How can a binder cover a greasy patch of protein while also satisfying the charged and polar groups around it? That is the problem posed by this target, a carph-isopro domain-containing protein from Neoroseomonas, of which the sequence may be just one domain. The mostly helical site offers leucines and a tryptophan, bordered by glutamine, arginine, lysine and aspartate.

Target sequence: MLDDIHISWIPLGMVLRELVSALGGQRVVAERLGVGVTAVSNWVVRDRVPAQHRLTLWQMALDAGLDWTPPGAEALRDKLRGASEAPEAA

The starting design is a 70-residue minibinder that meets the site with two helices: PPSPSEIRRILIRFLRRLMKQLTELLDRIQEEAKKGGIPIPEEALEKIQRAIFAILQAAVSVLIRRLRRQ

Co-folded model of the target and the binder:
Amino acid sequence: MLDDIHISWIPLGMVLRELVSALGGQRVVAERLGVGVTAVSNWVVRDRVPAQHRLTLWQMALDAGLDWTPPGAEALRDKLRGASEAPEAA
Amino acid sequence: PPSPSEIRRILIRFLRRLMKQLTELLDRIQEEAKKGGIPIPEEALEKIQRAIFAILQAAVSVLIRRLRRQ
Repeated sequence: MLDDIHISWIPLGMVLRELVSALGGQRVVAERLGVGVTAVSNWVVRDRVPAQHRLTLWQMALDAGLDWTPPGAEALRDKLRGASEAPEAA
Repeated sequence: PPSPSEIRRILIRFLRRLMKQLTELLDRIQEEAKKGGIPIPEEALEKIQRAIFAILQAAVSVLIRRLRRQ
């Protein structure tokens, strides 16, 4: 029980660096979003996406079948996980 | 009656479609603001995004209830 940190941290989703890499790299993501590569690099370092681009980036993740979820959508993510998980009472 | 994995697939497909419509709407609003020379401030975009997340949560909750009734 005390060692559950490993499990709950890793399966909660990918960080932005991993998402950007999986989508084809910083240049590909920058081109698709219409921003400079430096902007994407800064977001990756901060692990934070400006509000202007969060929905589009999330849509790109969903289209690629990736589990990245933007900050503020954690409740929605929990609903999706709960609907797909086996019953806890089992 | 749908299995948990079928429910997840239906929810993800619904979310993708609704997100696409909301993103296209936001893009149109931002384009009109740029044509007028007045870009939307970051604080306003934050409020719009939080409203969008609330709409998505409500829609997903309704769909889950509907799927579980069948």

All structures and changes in binding here come from computation, with nothing measured at the bench. At each step, a script applies one or more mutations to the best design so far.

## Step 1: Position 23

What happens with glutamine in place of Thr23, a residue in the binder's first helix that only grazes the target's Leu55, Thr56 and Gln59?

The mutation is predicted to strengthen binding and is kept. Gln23 hydrogen-bonds to the backbone of target Gln52 and rests against Leu55, although binder Gln49 loses its hydrogen bond to target Arg54. The longer side chain probably spans a gap that threonine cannot.

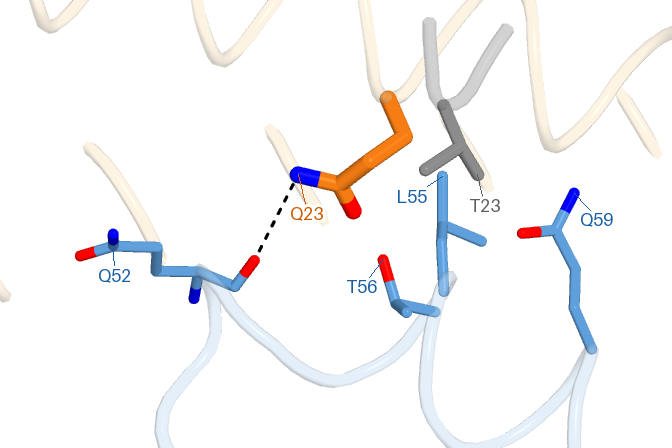
Glutamine (orange) in place of the binder's Thr23 (gray), with target Gln52, Leu55, Thr56 and Gln59 in blue. Throughout, dashed lines are the polar contacts of just the one model drawn; the text follows the consensus of the predictions, so the two can differ.

## Step 2: Positions 8, 22, 26 and 49

How does the binder fare with glycine in place of both Arg8 and Leu22, phenylalanine in place of Leu26 and serine in place of Gln49? Arg8 lies against target Ser84, Leu22 brushes target Leu55, and Leu26 has no steady partner. Gln49 touches target Ala51 and Arg54, hydrogen-bonding to the alanine's backbone.

Computed binding goes up, and all four mutations carry forward. Phe26 covers target Ala51 and Gln52, Ser49 still touches Ala51, and the glycines make little contact. Binder Glu42 gains a salt bridge to target Arg48, while binder Gln30 loses a hydrogen bond to Gln52. The new aromatic packing may help, but no single mutation can take the credit.

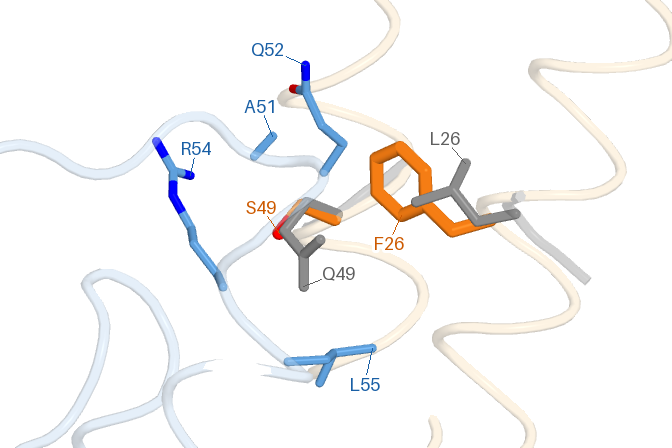
Serine in place of Gln49 and phenylalanine in place of Leu26, with target Ala51, Gln52, Arg54 and Leu55.

## Step 3: Position 46

Glu46, in the binder's second helix, forms a salt bridge with target Arg54. What does aspartate in place of Glu46 do?

It is expected to enhance affinity, so it stays. The salt bridge survives with a side chain one carbon shorter. Binder Gln30 regains its bond to target Gln52, and binder Arg50 and Gln57 meet target Gly72 and Ala75 respectively, though the Glu42 bridge disappears. The shorter acid may let the helix settle more snugly.

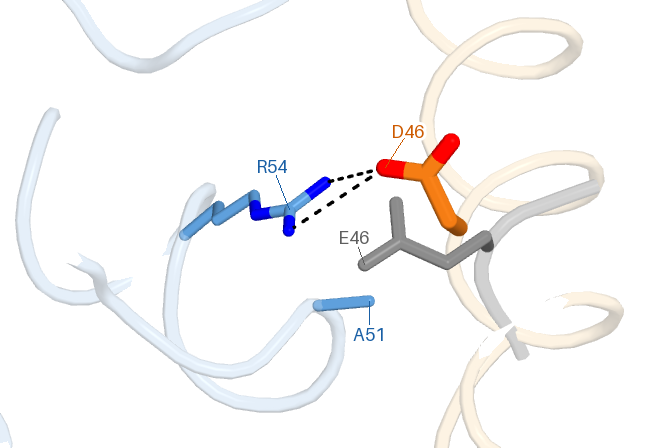
Aspartate in place of Glu46, beside target Ala51 and Arg54.

## Step 4: Positions 7, 30, 52 and 68

What follows from histidine in place of Ile7, tyrosine in place of Gln30, phenylalanine in place of Ile52 and aspartate in place of Arg68? In that order, the old residues touch the target's Ala83, hydrogen-bond to its Gln52, skim its Leu55 and lean on its Pro87.

Computed binding goes down sharply, and the set is discarded. Tyr30 touches Gln52 without a hydrogen bond and Phe52 presses on Leu55, but His7 and Asp68 hardly engage the target. Binder Phe26 shifts from target Ala51 and Gln52 to Leu55. The added rings may disturb the fit, though the four effects cannot be separated.

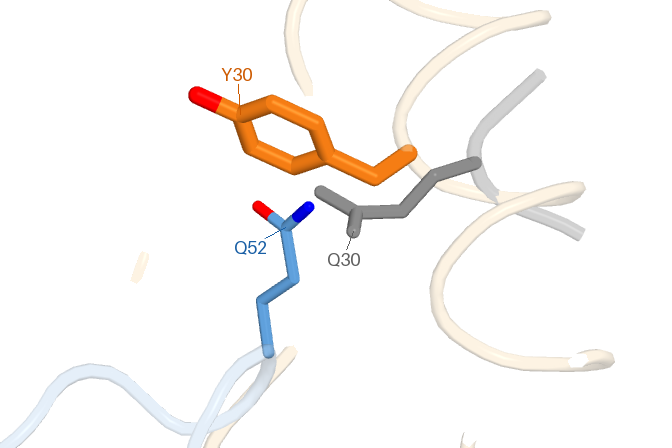
Tyrosine in place of Gln30, next to target Gln52.

## Step 5: Positions 11 and 22

What about isoleucine in place of Leu11, which sits against target Leu80, with leucine in place of Gly22, which scarcely reaches target Leu55?

This pair is predicted to weaken binding and is dropped. Ile11 only grazes target Leu80 and Ala83, Leu22 adds no firm contact, and binder Ile7, Arg50 and Gln57 lose packing. Isoleucine branches closer to the backbone than leucine and may fit less well here, although position 22 could also contribute.

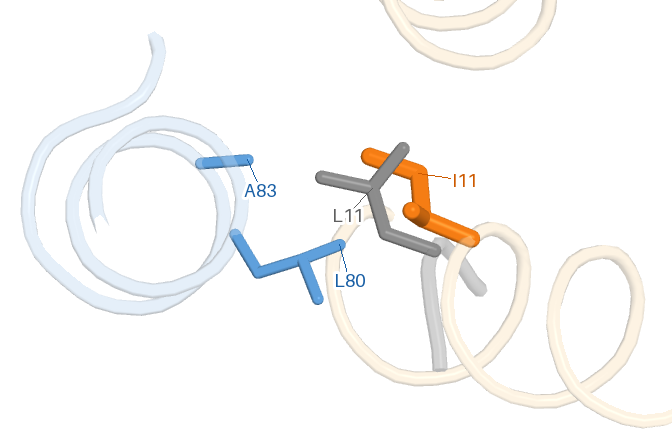
Isoleucine in place of Leu11, with target Leu80 and Ala83.

## Step 6: Position 30

Binder Gln30 lies against target Gln52 and hydrogen-bonds to it. How does histidine in place of Gln30 compare?

The swap is predicted to be tolerated, with no clear gain, so Gln30 remains. His30 makes only faint contact with Gln52, and a backbone hydrogen bond between binder Arg16 and target Gln59 is lost. The bond from position 30 therefore seems dispensable.

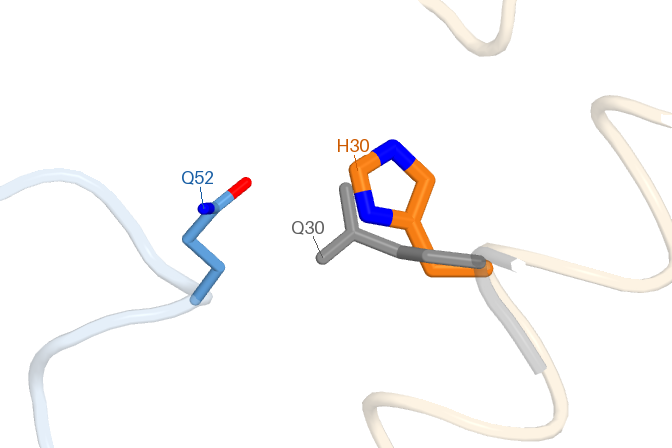
Histidine in place of Gln30, near target Gln52.

## Step 7: Positions 4 and 60

What is the effect of glutamine in place of Pro4, which touches target Glu85, plus isoleucine in place of Val60, which touches target Leu76?

Computed binding stays about level, and neither is adopted. Gln4 hydrogen-bonds to the backbone of target Ala83 and Glu85, and Ile60 reaches Leu80 as well as Leu76. Extra contacts need not pay: bonds near the end of the target chain may simply replace bonds to water.

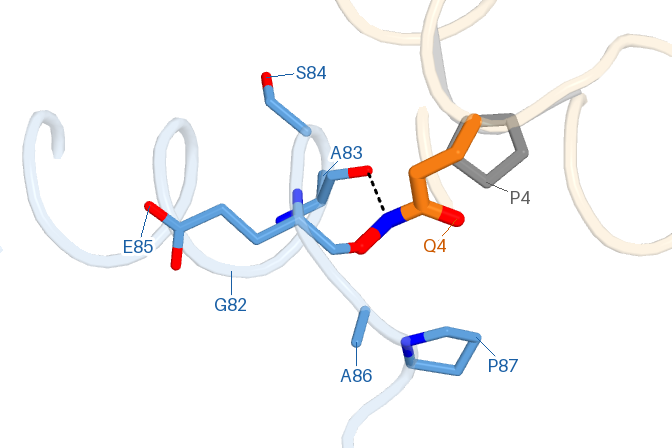
Glutamine in place of Pro4, alongside the target stretch from Gly82 to Pro87.

## Step 8: Position 64

Binder Ile64 rests on target Lys79 and Ala83. What comes of glutamate in place of Ile64?

The mutation is expected to reduce affinity and is left behind. Glu64 forms a salt bridge with Lys79, but binder Ile7, Leu11 and Leu56 lose their respective contacts with target Ala83, Leu80 and Leu76. A charge pair apparently does not repay the loss of nonpolar packing here.

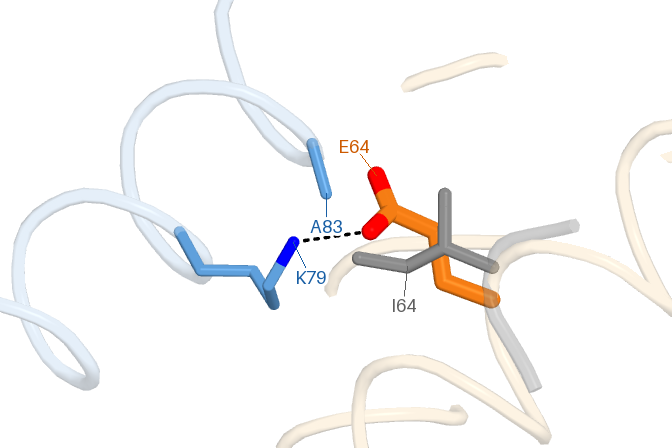
Glutamate in place of Ile64, with target Lys79 and Ala83.

## Step 9: Position 26

How does the design respond to tryptophan in place of Phe26, whose ring covers target Ala51 and Gln52?

It is far inferior by the score, so phenylalanine stays. Trp26 touches the same two residues, yet binder Gln23 loses both its bond to the Gln52 backbone and its contact with target Leu55. The backbone bond between binder Arg16 and target Gln59 also goes. The larger ring plausibly crowds Gln23, one helical turn away.

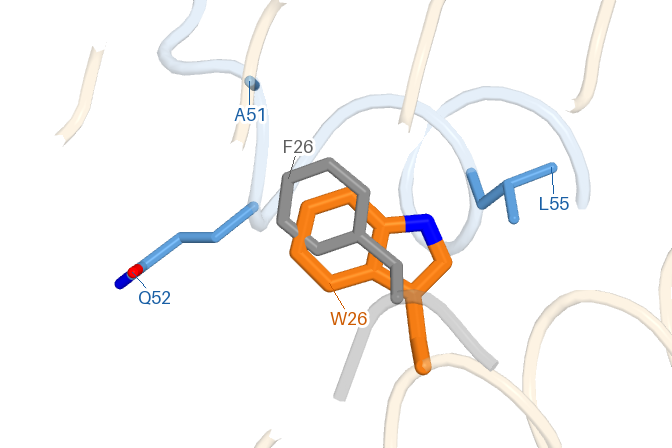
Tryptophan in place of Phe26, with target Ala51, Gln52 and Leu55.

## Step 10: Positions 22 and 56

What results from arginine in place of Gly22 and phenylalanine in place of Leu56? The glycine just skims target Leu55, while the leucine contacts target Leu76.

Together they are predicted to be damaging, and neither is kept. Arg22 stays marginal, Phe56 spans Leu55 and Leu76, and binder Ile12 now meets the target's Ile7 and Trp9. Binder Arg16 and Gln23 lose their bonds to target Gln59 and Gln52, suggesting that added bulk shifts the first helix.

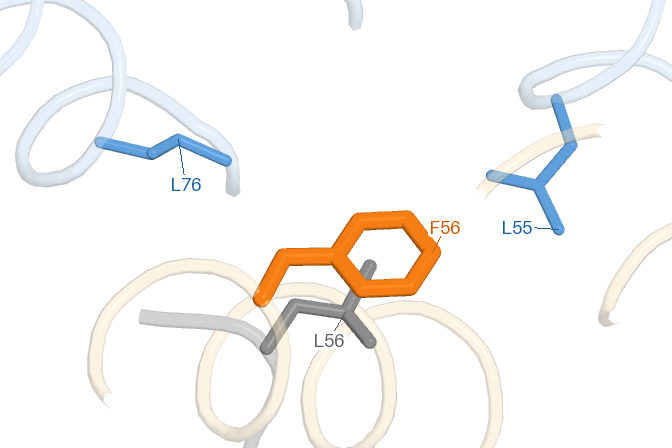
Phenylalanine in place of Leu56, with target Leu55 and Leu76.

## Step 11: Positions 16 and 20

Binder Arg16 has a salt bridge to target Asp63 and a backbone hydrogen bond with target Gln59, which binder Lys20 lightly brushes. What do lysine in place of Arg16 and valine in place of Lys20 bring?

The combination is predicted to be advantageous and becomes the best design so far. Lys16 keeps the salt bridge and lies along target Leu62 and Asp63, while Val20 hardly touches Gln59. Lysine may fit this edge better, but the mutations are not tested apart, and with some contacts lost elsewhere the cause is uncertain.

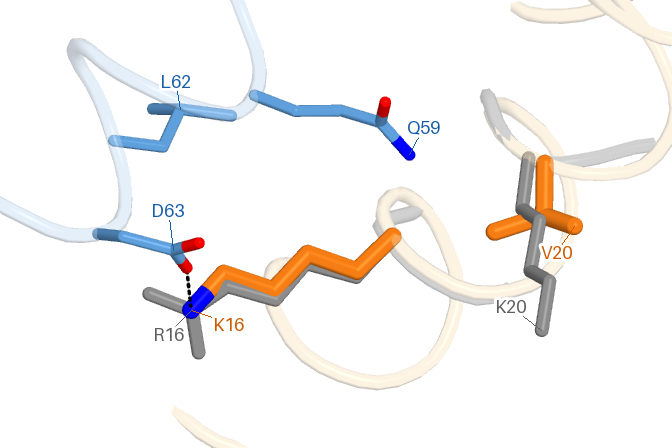
Lysine in place of Arg16 and valine in place of Lys20, with target Gln59, Leu62 and Asp63.

## Step 12: Position 45

What happens with threonine in place of Leu45, which has only a glancing contact with target Ala51?

Computed binding goes down, and leucine is retained. Thr45 is just as peripheral, but hydrogen bonds vanish from binder Gln30, Glu42 and Ser61 to target Gln52, Ala51 and Lys79 respectively. Leucine favors helices more than threonine does, so it may support the shape that positions those residues.

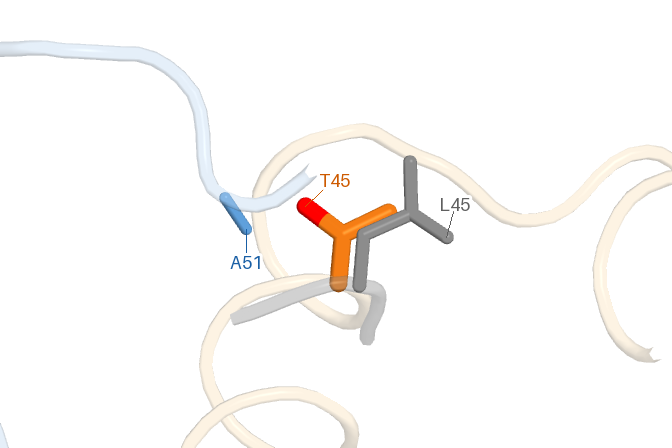
Threonine in place of Leu45, near target Ala51.

## Step 13: Positions 15 and 22

How do phenylalanine in place of Leu15 and proline in place of Gly22 play out? Leu15 sits against target Trp58, and Gly22 is at the fringe of target Leu55.

The variant is inferior by the score and is set aside. Phe15 reaches target Trp58, Leu62, Leu76 and Leu80, Pro22 adds little, and binder Gln23 loses a hydrogen bond to target Thr56. Proline could distort the helix, or the ring could be too bulky for its space.

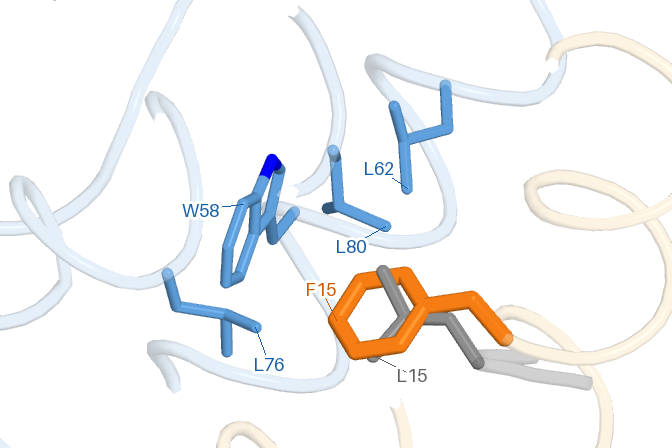
Phenylalanine in place of Leu15, among target Trp58, Leu62, Leu76 and Leu80.

## Step 14: Position 60

Binder Val60 nestles against target Leu76. What does alanine in place of Val60 do?

It is predicted to weaken binding, so valine stays. Ala60 scarcely reaches target Leu76 or Lys79, and binder Ile7 comes off target Ala83, though some packing appears elsewhere. A lone methyl group probably underfills a space that accepts valine or, as in step 7, isoleucine.

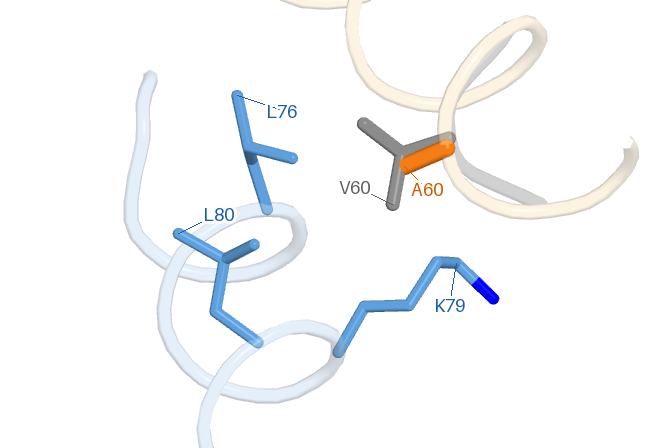
Alanine in place of Val60, with target Leu76, Lys79 and Leu80.

## Step 15: Position 57

What about histidine in place of Gln57, which lies across target Ala75, Leu76 and Lys79?

Expected affinity is essentially unchanged, and the design keeps glutamine. His57 touches the same residues, although binder Gln30 and Ser61 lose their hydrogen bonds to the target. Covering this surface may matter more than which of the two side chains covers it.

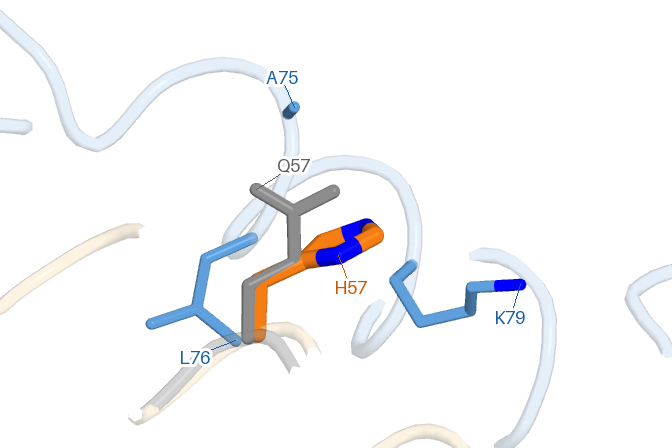
Histidine in place of Gln57, beside target Ala75, Leu76 and Lys79.

## Step 16: Positions 15 and 56

What comes of tyrosine in place of Leu15 together with phenylalanine in place of Leu56? Leu15 contacts target Trp58, while Leu56 now only brushes target Leu55 and Leu76.

The pair is expected to reduce affinity greatly and is rejected. Tyr15 meets target Trp58, Leu62, Leu76 and Leu80, and Phe56 presses on Leu55 and Leu76, but binder Gln57 loses target Ala75 and Leu76. Two rings may overfill the center, and burying tyrosine's hydroxyl could add a cost. Neither mutation is tested alone.

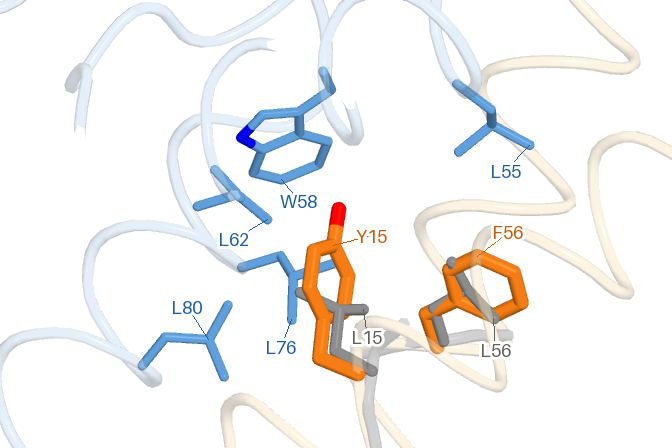
Tyrosine in place of Leu15 and phenylalanine in place of Leu56, with target Leu55, Trp58, Leu62, Leu76 and Leu80.

## The resulting design

Which design comes out best overall? It is the one from step 11, far superior to the start by the score and with a confidently predicted interface. It carries the new residues Gly8, Lys16, Val20, Gly22, Gln23, Phe26, Asp46 and Ser49.

Final sequence: PPSPSEIGRILIRFLKRLMVQGQELFDRIQEEAKKGGIPIPEEALDKISRAIFAILQAAVSVLIRRLRRQ

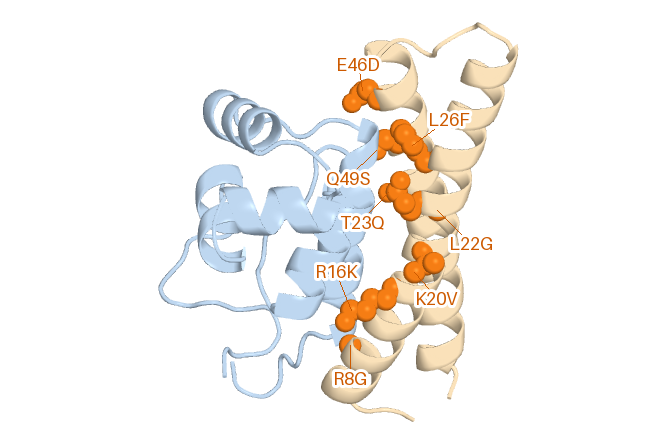
The whole final complex, with the target pale blue, the binder pale orange and side chains that differ from the start as orange spheres.

So what does this target want from a binder? The predictions favor a nonpolar center of well-matched size. Binder Leu11, Leu15, Met19, Phe53 and Val60 cover the target's Leu55, Trp58, Leu62, Leu76 and Leu80, though Met19 and Phe53 are never varied. Position 60 does better with valine than alanine, and position 64 with isoleucine than glutamate, despite the nearby target Lys79.

At the rim, the predictions favor side chains with suitable reach. The clearest cases are glutamine at binder position 23, bonding to the backbone of target Gln52, and aspartate at 46, pairing with target Arg54. Phenylalanine at 26 over target Ala51 and Gln52, and lysine at 16 opposite target Asp63, both belong to favorable combinations. Positions 30 and 57 accept either glutamine or histidine.

The predictions argue against tryptophan at binder position 26 and threonine at 45. They also disfavor every tested combination that puts an aromatic ring at 15, 52 or 56, although the ring's own share is unresolved. In these models, a larger side chain that adds local contacts often costs the binder existing ones, so each mutation is best judged across both helices.